The starting design was an antibody Fv, a paired heavy-chain and light-chain variable domain, modelled against the bacterial flagellar protein FlbD. Nothing here was measured: structures and outcomes alike were computed.

Target sequence: MIKITRFNGEEFVVNCDMIETMEETPDTVITLTNGHKFLARENVDEIIEKVVRFKKKVYSPAIDIEKEV

Starting design: VH: QVQLEQSGAEVKKPGSSVKVSCKASGPNLISHFISWVRQAPGQGLEWMGRILIKYGITNYAQKFQGRVTFTADKSTATSYMELRSLKSEDTAVYYCARAVKDSNGRNTEVWGLGTTVTVSS VL: DIVMTQSPLSLPVIPGEPASISCRSSQSAAKSDDFSLLDWYLQKPGQSPQLLIYLASRRSSGVPDRFSGSGSGTDFTLTISRVEAEDVGVYYCLQHHSVSSYTFGGGTKLEIK

Here is the predicted structure of the unmutated complex.
């Protein structure tokens, strides 16, 4: 799940596994796997970095030497 | 201010290959798609595909699938278009283009000046 | 294959008069919400193409407001409210069907009478 900003400034959370493709028109157009398309203020690289950051939190083993709870 | 500098004109024989470069200068050099578009003499524009330099992500137009390869050198912010098995109908000006932001933060496009490739027997 | 048909092929105009260029596609432009993936470019004599209109109706930066785009589905129009001498060149539409299928129209040459 990542936060995306629509062109009108409205923020929403999207399931990043539903992102099928992205284009620069030169504005960012996101196409979801269900065929829905919307504009985003973020550029394609920024969205890719958000996806990477989210997936690192989910799938990376957490090694925290100082974490004893 | 982003500028796209393309390599010089080339004259090639049929059956050979050509590699055209497109070097970006200015901000955000590798984080946008570079599009490749060609124009044969007296003809319209033809979209060839795109590459996202930072990630090496490519999309090729069906017509060029298997004959064209886009590559990039991130350290020099340079995209390359290689077209193989050249035919006389590949004689064209080859352009690169990418998205840029203007001084108001709005997106627009910048285009290279084009590279003339002549394929003659 | 997606075919983009532009009309007219040649458009002689008198400066100060309006001009209209049509682009028709064999398939609907990809769209959702309130936009269509259809762009307009101008190639002035001896120059690289420049983006005029994107998403059917959005003016690119620095493009005068005498240029406007309209249409949806398969039929799109570029309108110049008052043609100026600097507007001469070839106009192309571009439809985005998918990330691997962008198709230019054949072009419309705008000339001063």
């Amino acid at each position: 799940m990542i936060k995306i900003t629509r062109f009108n400034g409205e923020e929403f959370v999207v399931n990043c596994d539903m992102i099928e493709t992205m284009e620069e028109t030169p504005d960012t157009v996101i196409t979801l796997t269900n065929g829905h398309k919307f504009l985003a203020r973020e550029n394609v690289d920024e969205i890719i970095e958000k996806v990477v950051r989210f997936k690192k939190k989910v799938y990376s083993p957490a090694i925290d030497i100082e974490k004893e709870v | 201010q982003v500028q796209l500098e393309q390599s010089g004109a080339e004259v090639k024989k049929p059956g050979s290959s050509v590699k055209v470069s497109c070097k970006a200068s200015g901000p955000n050099l590798i984080s946008h798609f570079i599009s490749w578009v060609r124009q044969a003499p007296g003809q319209g524009l033809e979209w060839m595909g795109r590459i996202l330099i930072k990630y090496g992500i490519t999309n090729y137009a069906q017509k060029f699938q298997g004959r064209v390869t886009f590559t990039a050198d991130k350290s020099t912010a340079t995209s390359y278009m290689e077209l193989r098995s050249l035919k006389s109908e590949d004689t064209a000006v080859y352009y690169c283009a990418r998205a840029v932001k203007d001084s108001n933060g709005r997106n627009t496009e910048v285009w290279g000046l084009g590279t003339t490739v002549t394929v003659s027997s | 294959d997606i075919v983009m048909t532009q009309s007219p092929l040649s458009l002689p105009v008198i400066p100060g008069e309006p001009a209209s260029i049509s682009c028709r596609s064999s398939q609907s432009a990809a769209k959702s919400d309130d936009f269509s993936l259809l762009d307009w470019y101008l190639q002035k004599p001896g120059q690289s193409p420049q983006l005029l209109i994107y998403l059917a109706s959005r003016r690119s930066s620095g493009v005068p407001d005498r240029f406007s785009g309209s249409g949806s589905g398969t039929d799109f129009t570029l309108t110049i409210s008052r043609v100026e001498a600097e507007d001469v060149g070839v106009y192309y539409c571009l439809q985005h069907h998918s990330v691997s299928s962008y198709t230019f129209g054949g072009g419309t040459k705008l000339e001063i009478k």

Residues are numbered sequentially along each chain, not by an antibody scheme. The heavy chain met target M22 and E24 on a strand, and V44, D45, I48 and E49 on a helix. The light chain covered strand residues T21, E23, V29 and K37 to L39, reaching R6 and F7 too. Both chains touched the target loop from T25 to D27. Each mutant was built from and compared with the parent, the best design up to that point.

The first mutant changed heavy-chain R to F at position 50 and T to W at position 108. R50 had hydrogen-bonded to the backbone of target M22, while T108 only grazed target P26. Predicted binding was far weaker. No reliable pose emerged, but phenylalanine cannot donate that bond, and tryptophan may have been too bulky.

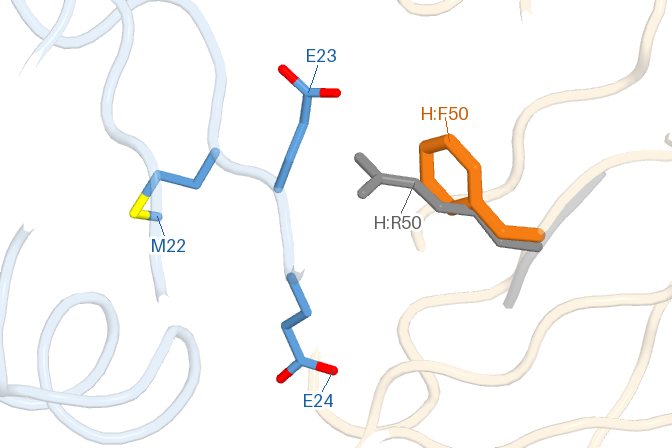
Heavy-chain R to F at position 50, overlaid on the parent's pose near target M22, E23 and E24, with the old side chain gray, the new orange and target residues blue. These views use one predicted model apiece and draw its polar contacts as dashes; a bond that most other predictions lack is treated as absent in the text.

Next came light-chain S to Y at position 32 and L to S at position 37. S32 had touched and hydrogen-bonded to target H36 and K37, and L37 had lain against target V29 and K37. The mutant underperformed badly in silico. Its placement was uncertain; crowding by tyrosine and the loss of leucine's nonpolar surface were both plausible causes.

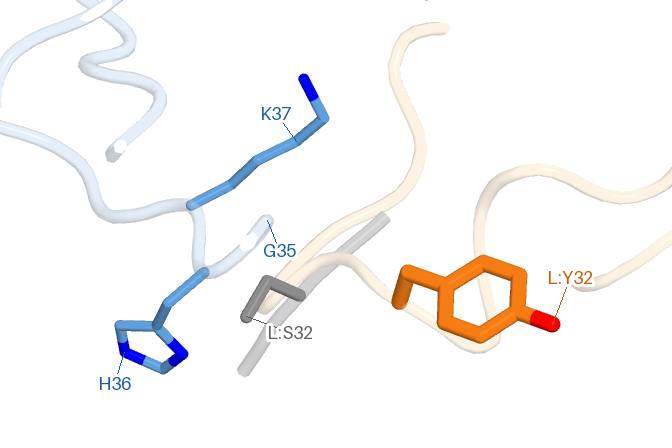
Light-chain S to Y at position 32, overlaid on the parent's pose near target G35, H36 and K37.

Heavy-chain K to R at position 54 was paired with light-chain Y to F at position 54. The lysine had formed salt bridges with target D45 and E49; the tyrosine had covered the target's T25 to D27 loop, hydrogen-bonding to D27. Predicted binding weakened. Without a dependable pose, neither arginine's different shape nor the missing hydroxyl could be singled out.

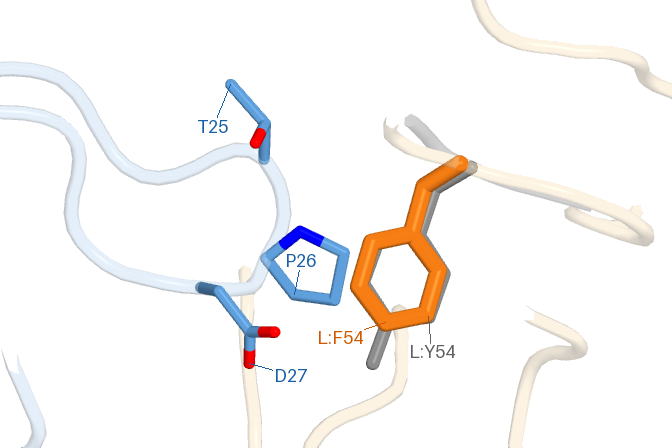
Light-chain Y to F at position 54, with target T25, P26 and D27.

In the light chain, D to E at position 33 accompanied S to G at position 98. D33 had formed a salt bridge with target R6, and S98 had brushed target E23. Predicted binding was essentially unchanged. G98 stayed marginal, E33 found no stable partner, and light-chain S32 let go of target K37, suggesting that these contacts added little in this parent.

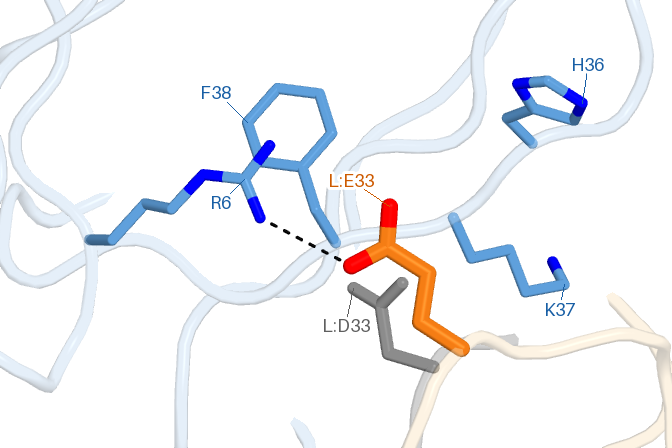
Light-chain D to E at position 33, with target R6, H36, K37 and F38.

Another mutant combined heavy-chain R to Q at position 50 with I to Y at position 57. R50 had bonded to the target's M22 backbone, whereas I57 had no consistent contact. It fell far below the parent in silico, and could not be placed reliably. Both replacements of R50 had now accompanied large losses, hinting that its reach and positive charge suited this acidic strand, though neither was tested alone.

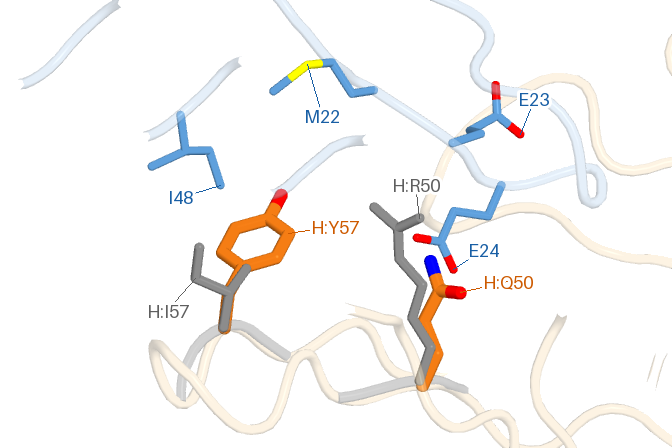
Heavy-chain R to Q at position 50 and I to Y at position 57, overlaid on the parent's pose near target M22, E23, E24 and I48.

Light-chain A to P at position 30 came with K to Q at position 31. A30 had rested against target K37, which K31 scarcely reached. Predicted binding was stronger, and this mutant became the parent. The new residues made much the same contacts. Light-chain L55 gained target T25, while D33 lost its salt bridge and S32 its bond to the target's K37 backbone. Contacts did not explain the gain; proline may have stiffened the loop, or glutamine eased repulsion from target K37.

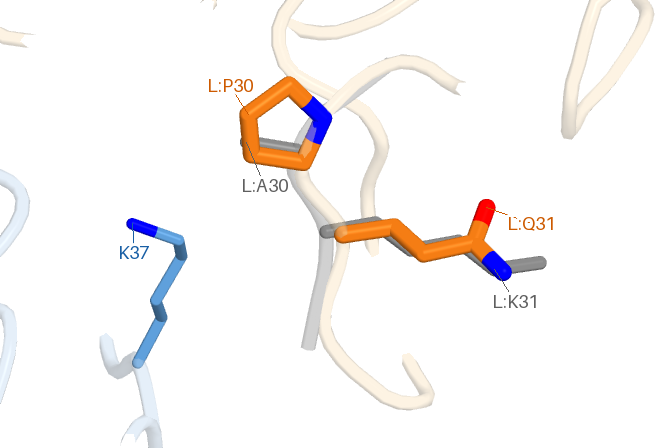
Light-chain A to P at position 30 and K to Q at position 31, with target K37.

The following edits were heavy-chain N to S at position 107 and light-chain S to A at position 32. N107 had touched target P26 and hydrogen-bonded to D27; S32 had leaned on target K37. The mutant outperformed the parent in silico, and both edits were kept. S107 preserved asparagine's contacts, while A32 spread across target K37, F38 and L39, partly replacing light-chain F35. Light-chain D33 regained target R6, and heavy-chain K101 formed a salt bridge with target D27. Alanine's small nonpolar side chain may have let the loop settle closer.

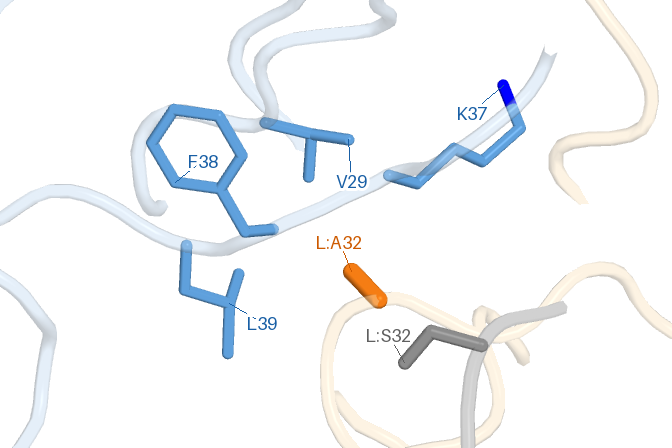
Light-chain S to A at position 32, with target V29, K37, F38 and L39.

Light-chain A to S at position 32 was then tried with V to P at position 99. A32 had spanned target K37 to L39, and V99 had touched target T21 and E23. Predicted binding dropped. P99 kept valine's contacts, but S32 reached only K37, light-chain F35 moved back, and light-chain D33 lost its salt bridge and a backbone bond to target K37. That pointed toward position 32 without clearing the proline.

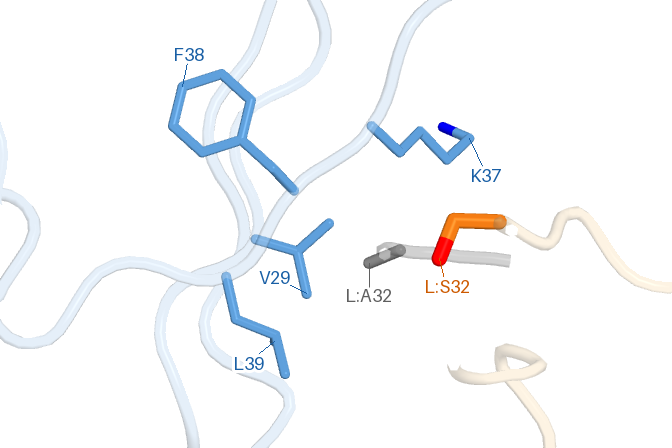
Light-chain A to S at position 32, with target V29, K37, F38 and L39.

Heavy-chain K to N at position 54 joined light-chain L to Y at position 55. K54 had paired with target D45 and E49, and L55 had lain against target F7 and L39. In silico, the mutant underperformed. The new tyrosine made hydrogen bonds along the target's T25 to D27 loop but left F7. N54 bonded to D45 without salt bridges, and heavy-chain S31 and Y55 lost their bonds to D45. The new bonds apparently could not make up for these losses.

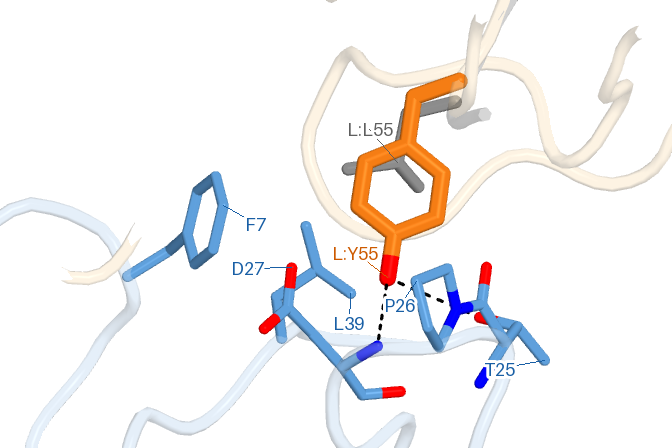
Light-chain L to Y at position 55, with target F7, T25, P26, D27 and L39.

The next pair was light-chain S to V at position 98 and Y to F at position 102. S98 had only skimmed target E23, whereas Y102 had pressed against it and donated a hydrogen bond. Predicted binding was much weaker. Both new residues hardly reached E23, and heavy-chain R50 lost target M22 and E23. The missing hydroxyl was the likelier cause, since it had given the acid a partner, although valine may have contributed.

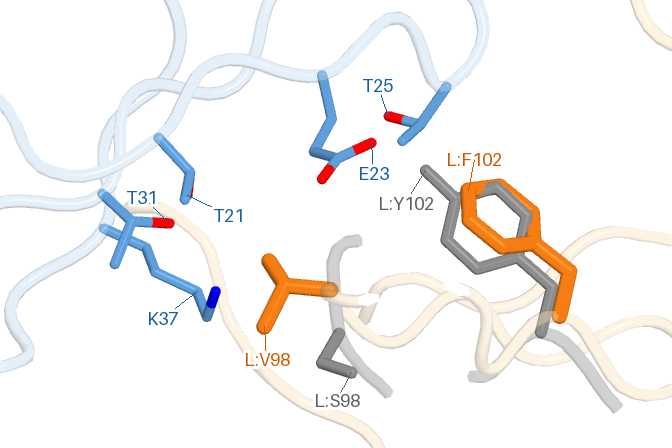
Light-chain Y to F at position 102 and S to V at position 98, with target T21, E23, T25, T31 and K37.

Heavy-chain F to L at position 33 went with light-chain F to W at position 35. F33 had touched target E24 and V44 and made a backbone hydrogen bond with E24; F35 had met target F7 and L39. The result was weaker predicted binding. W35 kept its partners, but L33 lost V44 and the bond, and heavy-chain H32 came away from E24. Leucine probably filled the space less well than the ring.

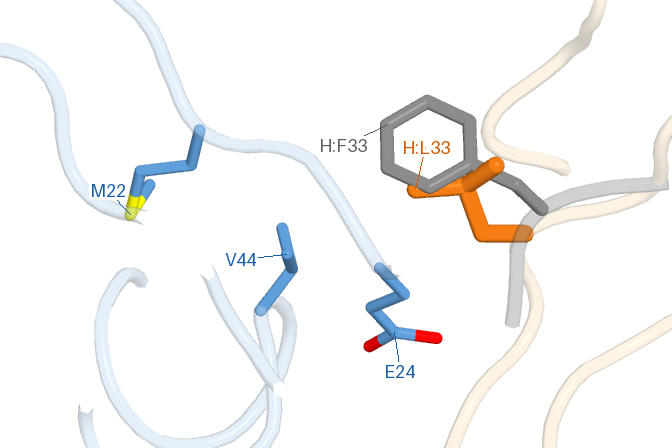
Heavy-chain F to L at position 33, with target M22, E24 and V44.

Two heavy-chain edits followed, S to Y at position 31 and K to Y at position 54. S31 had hydrogen-bonded to target D45, and K54 had bridged D45 and E49. This mutant underperformed by a wide margin in silico. Y31 touched D45 and I48 without bonding, Y54 made no lasting contact, and heavy-chain Y55 lost D45. Bulky, uncharged rings seemed poor substitutes beside the acidic helix.

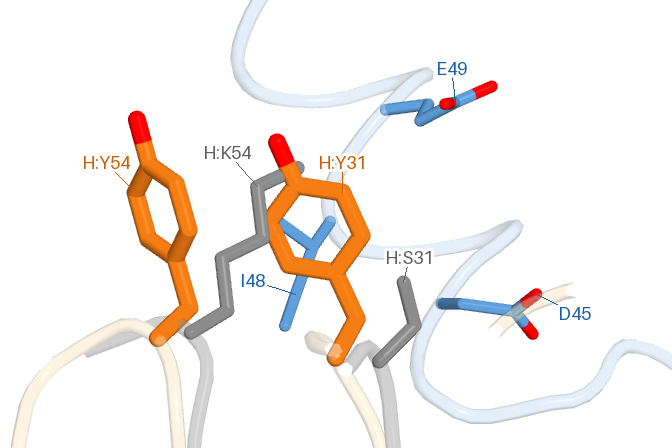
Heavy-chain S to Y at position 31 and K to Y at position 54, with the parent overlaid on the new pose near target D45, I48 and E49.

Also in the heavy chain, L to P at position 29 was combined with E to V at position 109. L29 had no regular target contact, and E109 had just grazed target P26. Predicted binding strengthened, making this the new parent. V109 settled against P26, heavy-chain K101 bonded to the target's R41 backbone, and P29 remained out of contact. Valine plausibly suited the nonpolar ring of P26 and removed a negative charge near target D27, though P29 could have helped by shaping its loop.

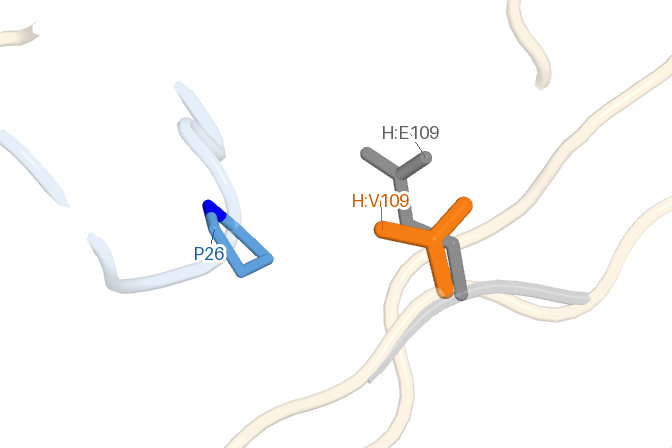
Heavy-chain E to V at position 109, with target P26.

Light-chain Q to K at position 31 and A to S at position 32 restored starting residues. Q31 had brushed target K37, while A32 had contacted target V29 and K37 to L39. The parent outperformed this mutant in silico. K31 had no stable contact, S32 again touched only K37, and light-chain D33 lost its bonds to the target backbone. The repeated pattern strengthened the case for alanine.

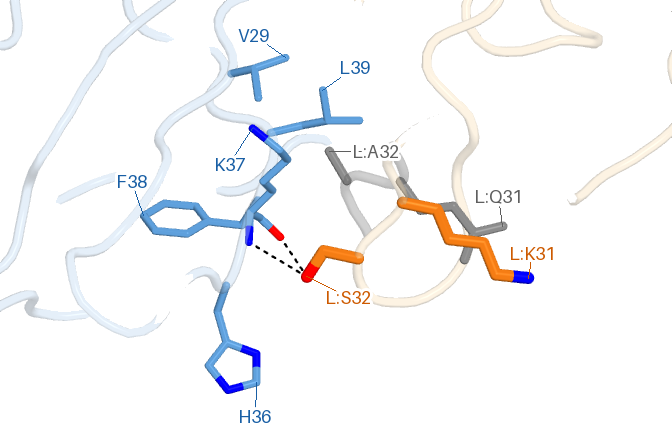
Light-chain A to S at position 32 and Q to K at position 31, with target V29 and H36 to L39.

Light-chain D to A at position 33 came with L to I at position 55. By now D33 had a salt bridge with target R6, touched F38 and bonded to the backbone of K37 and L39; L55 lay against target F7 and L39. Predicted binding declined. A33 lost steady contact, I55 scarcely reached L39, and light-chain A32 slipped off F38 and L39. Aspartate may have come to hold this loop in place, though isoleucine's different branching could also have mattered.

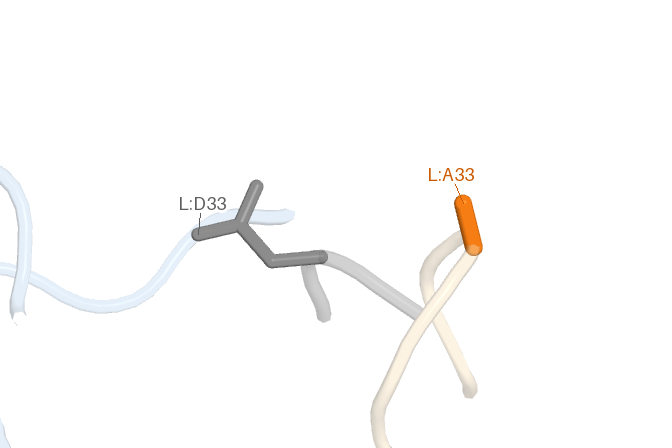
Light-chain D to A at position 33, with the parent overlaid on the new pose and no target residue near enough to draw.

Heavy-chain S to G at position 31 was tested with T to S at position 108. S31 had hydrogen-bonded to target D45, and T108 had skimmed target P26. The mutant performed about as well as the parent in silico and was not adopted. G31 and S108 both made only glancing contacts, so serine's bond to D45 appeared dispensable.

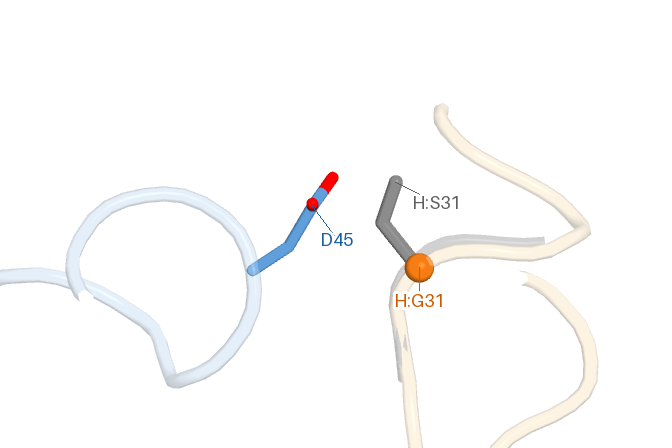
Heavy-chain S to G at position 31, with target D45.

Then came heavy-chain F to P at position 33 and S to I at position 107. F33 had engaged target E24 and V44, while S107 had touched target P26 and bonded to D27. Predicted binding fell sharply. P33 and I107 touched only E24 and P26 respectively, and heavy-chain R50 and V109 also lost contacts. Proline lacks a backbone amide hydrogen and isoleucine a hydroxyl, so both edits may have been costly.

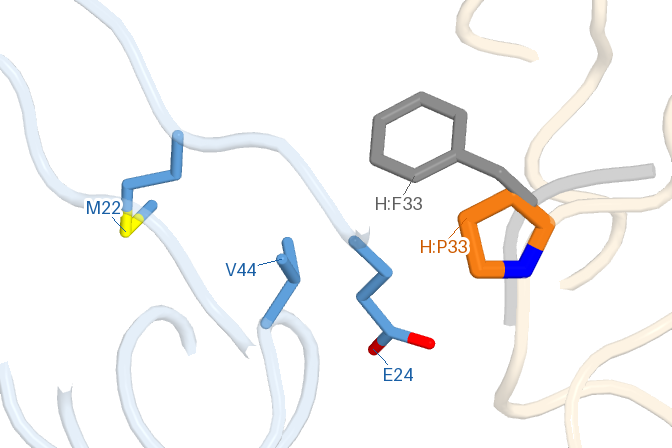
Heavy-chain F to P at position 33, with target M22, E24 and V44.

Heavy-chain F to V at position 33 was paired with Y to W at position 55. F33 had bridged target E24 and V44; Y55 had touched target D45 and I48, bonding to D45. The mutant underperformed in silico. W55 kept that bond and lay against I48 and E49, but V33 lost V44 and the backbone bond, and heavy-chain H32 left E24. As with leucine and proline, the smaller side chain seemed unable to hold this region in position.

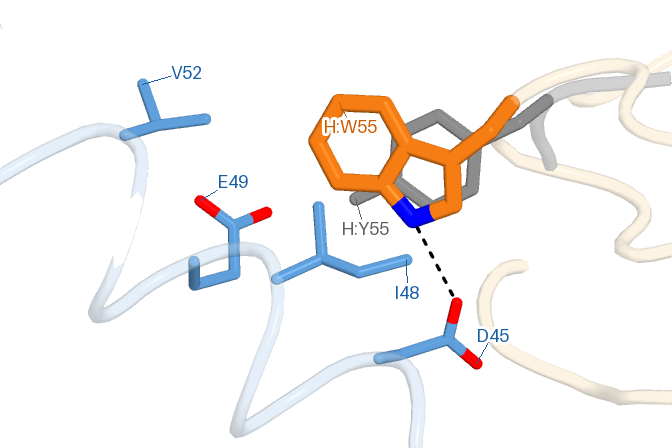
Heavy-chain Y to W at position 55, with target D45, I48, E49 and V52.

The best design carried heavy-chain L to P at position 29, N to S at position 107 and E to V at position 109, plus light-chain A to P at position 30, K to Q at position 31 and S to A at position 32. Its predicted binding was far stronger than the starting design's, and its interface was modelled with confidence.

Final design: VH: QVQLEQSGAEVKKPGSSVKVSCKASGPNPISHFISWVRQAPGQGLEWMGRILIKYGITNYAQKFQGRVTFTADKSTATSYMELRSLKSEDTAVYYCARAVKDSNGRSTVVWGLGTTVTVSS VL: DIVMTQSPLSLPVIPGEPASISCRSSQSAPQADDFSLLDWYLQKPGQSPQLLIYLASRRSSGVPDRFSGSGSGTDFTLTISRVEAEDVGVYYCLQHHSVSSYTFGGGTKLEIK

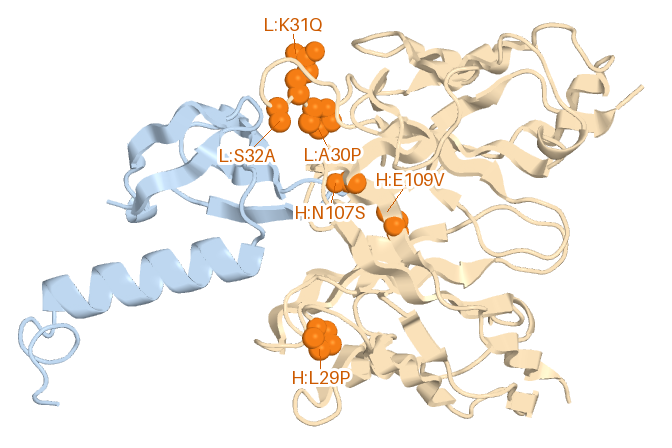
The final complex, with the target pale blue, the binder pale orange and side chains that differ from the start as orange spheres.

Because edits came in pairs, individual preferences remained inferences. Along the target's M22 to E24 strand, the predictions favored long, positive heavy-chain R50, aromatic heavy-chain F33 reaching V44, and the hydroxyl of light-chain Y102. At target D45 and E49 they favored heavy-chain K54, with Y55 beside it. Target P26 and D27 suited nonpolar heavy-chain V109, small polar heavy-chain S107 and light-chain Y54. Around target R6, F7 and K37 to L39, they favored small nonpolar A32, acidic D33 and hydrophobic L55 in the light chain, following P30 and Q31.

The predictions argued against removing positive charges or tyrosine hydroxyls facing the target's acids, shrinking heavy-chain F33, or putting serine or tyrosine at light-chain position 32. Larger rings brought no improvement: the gains came with modest side chains and loop prolines around a preserved polar core.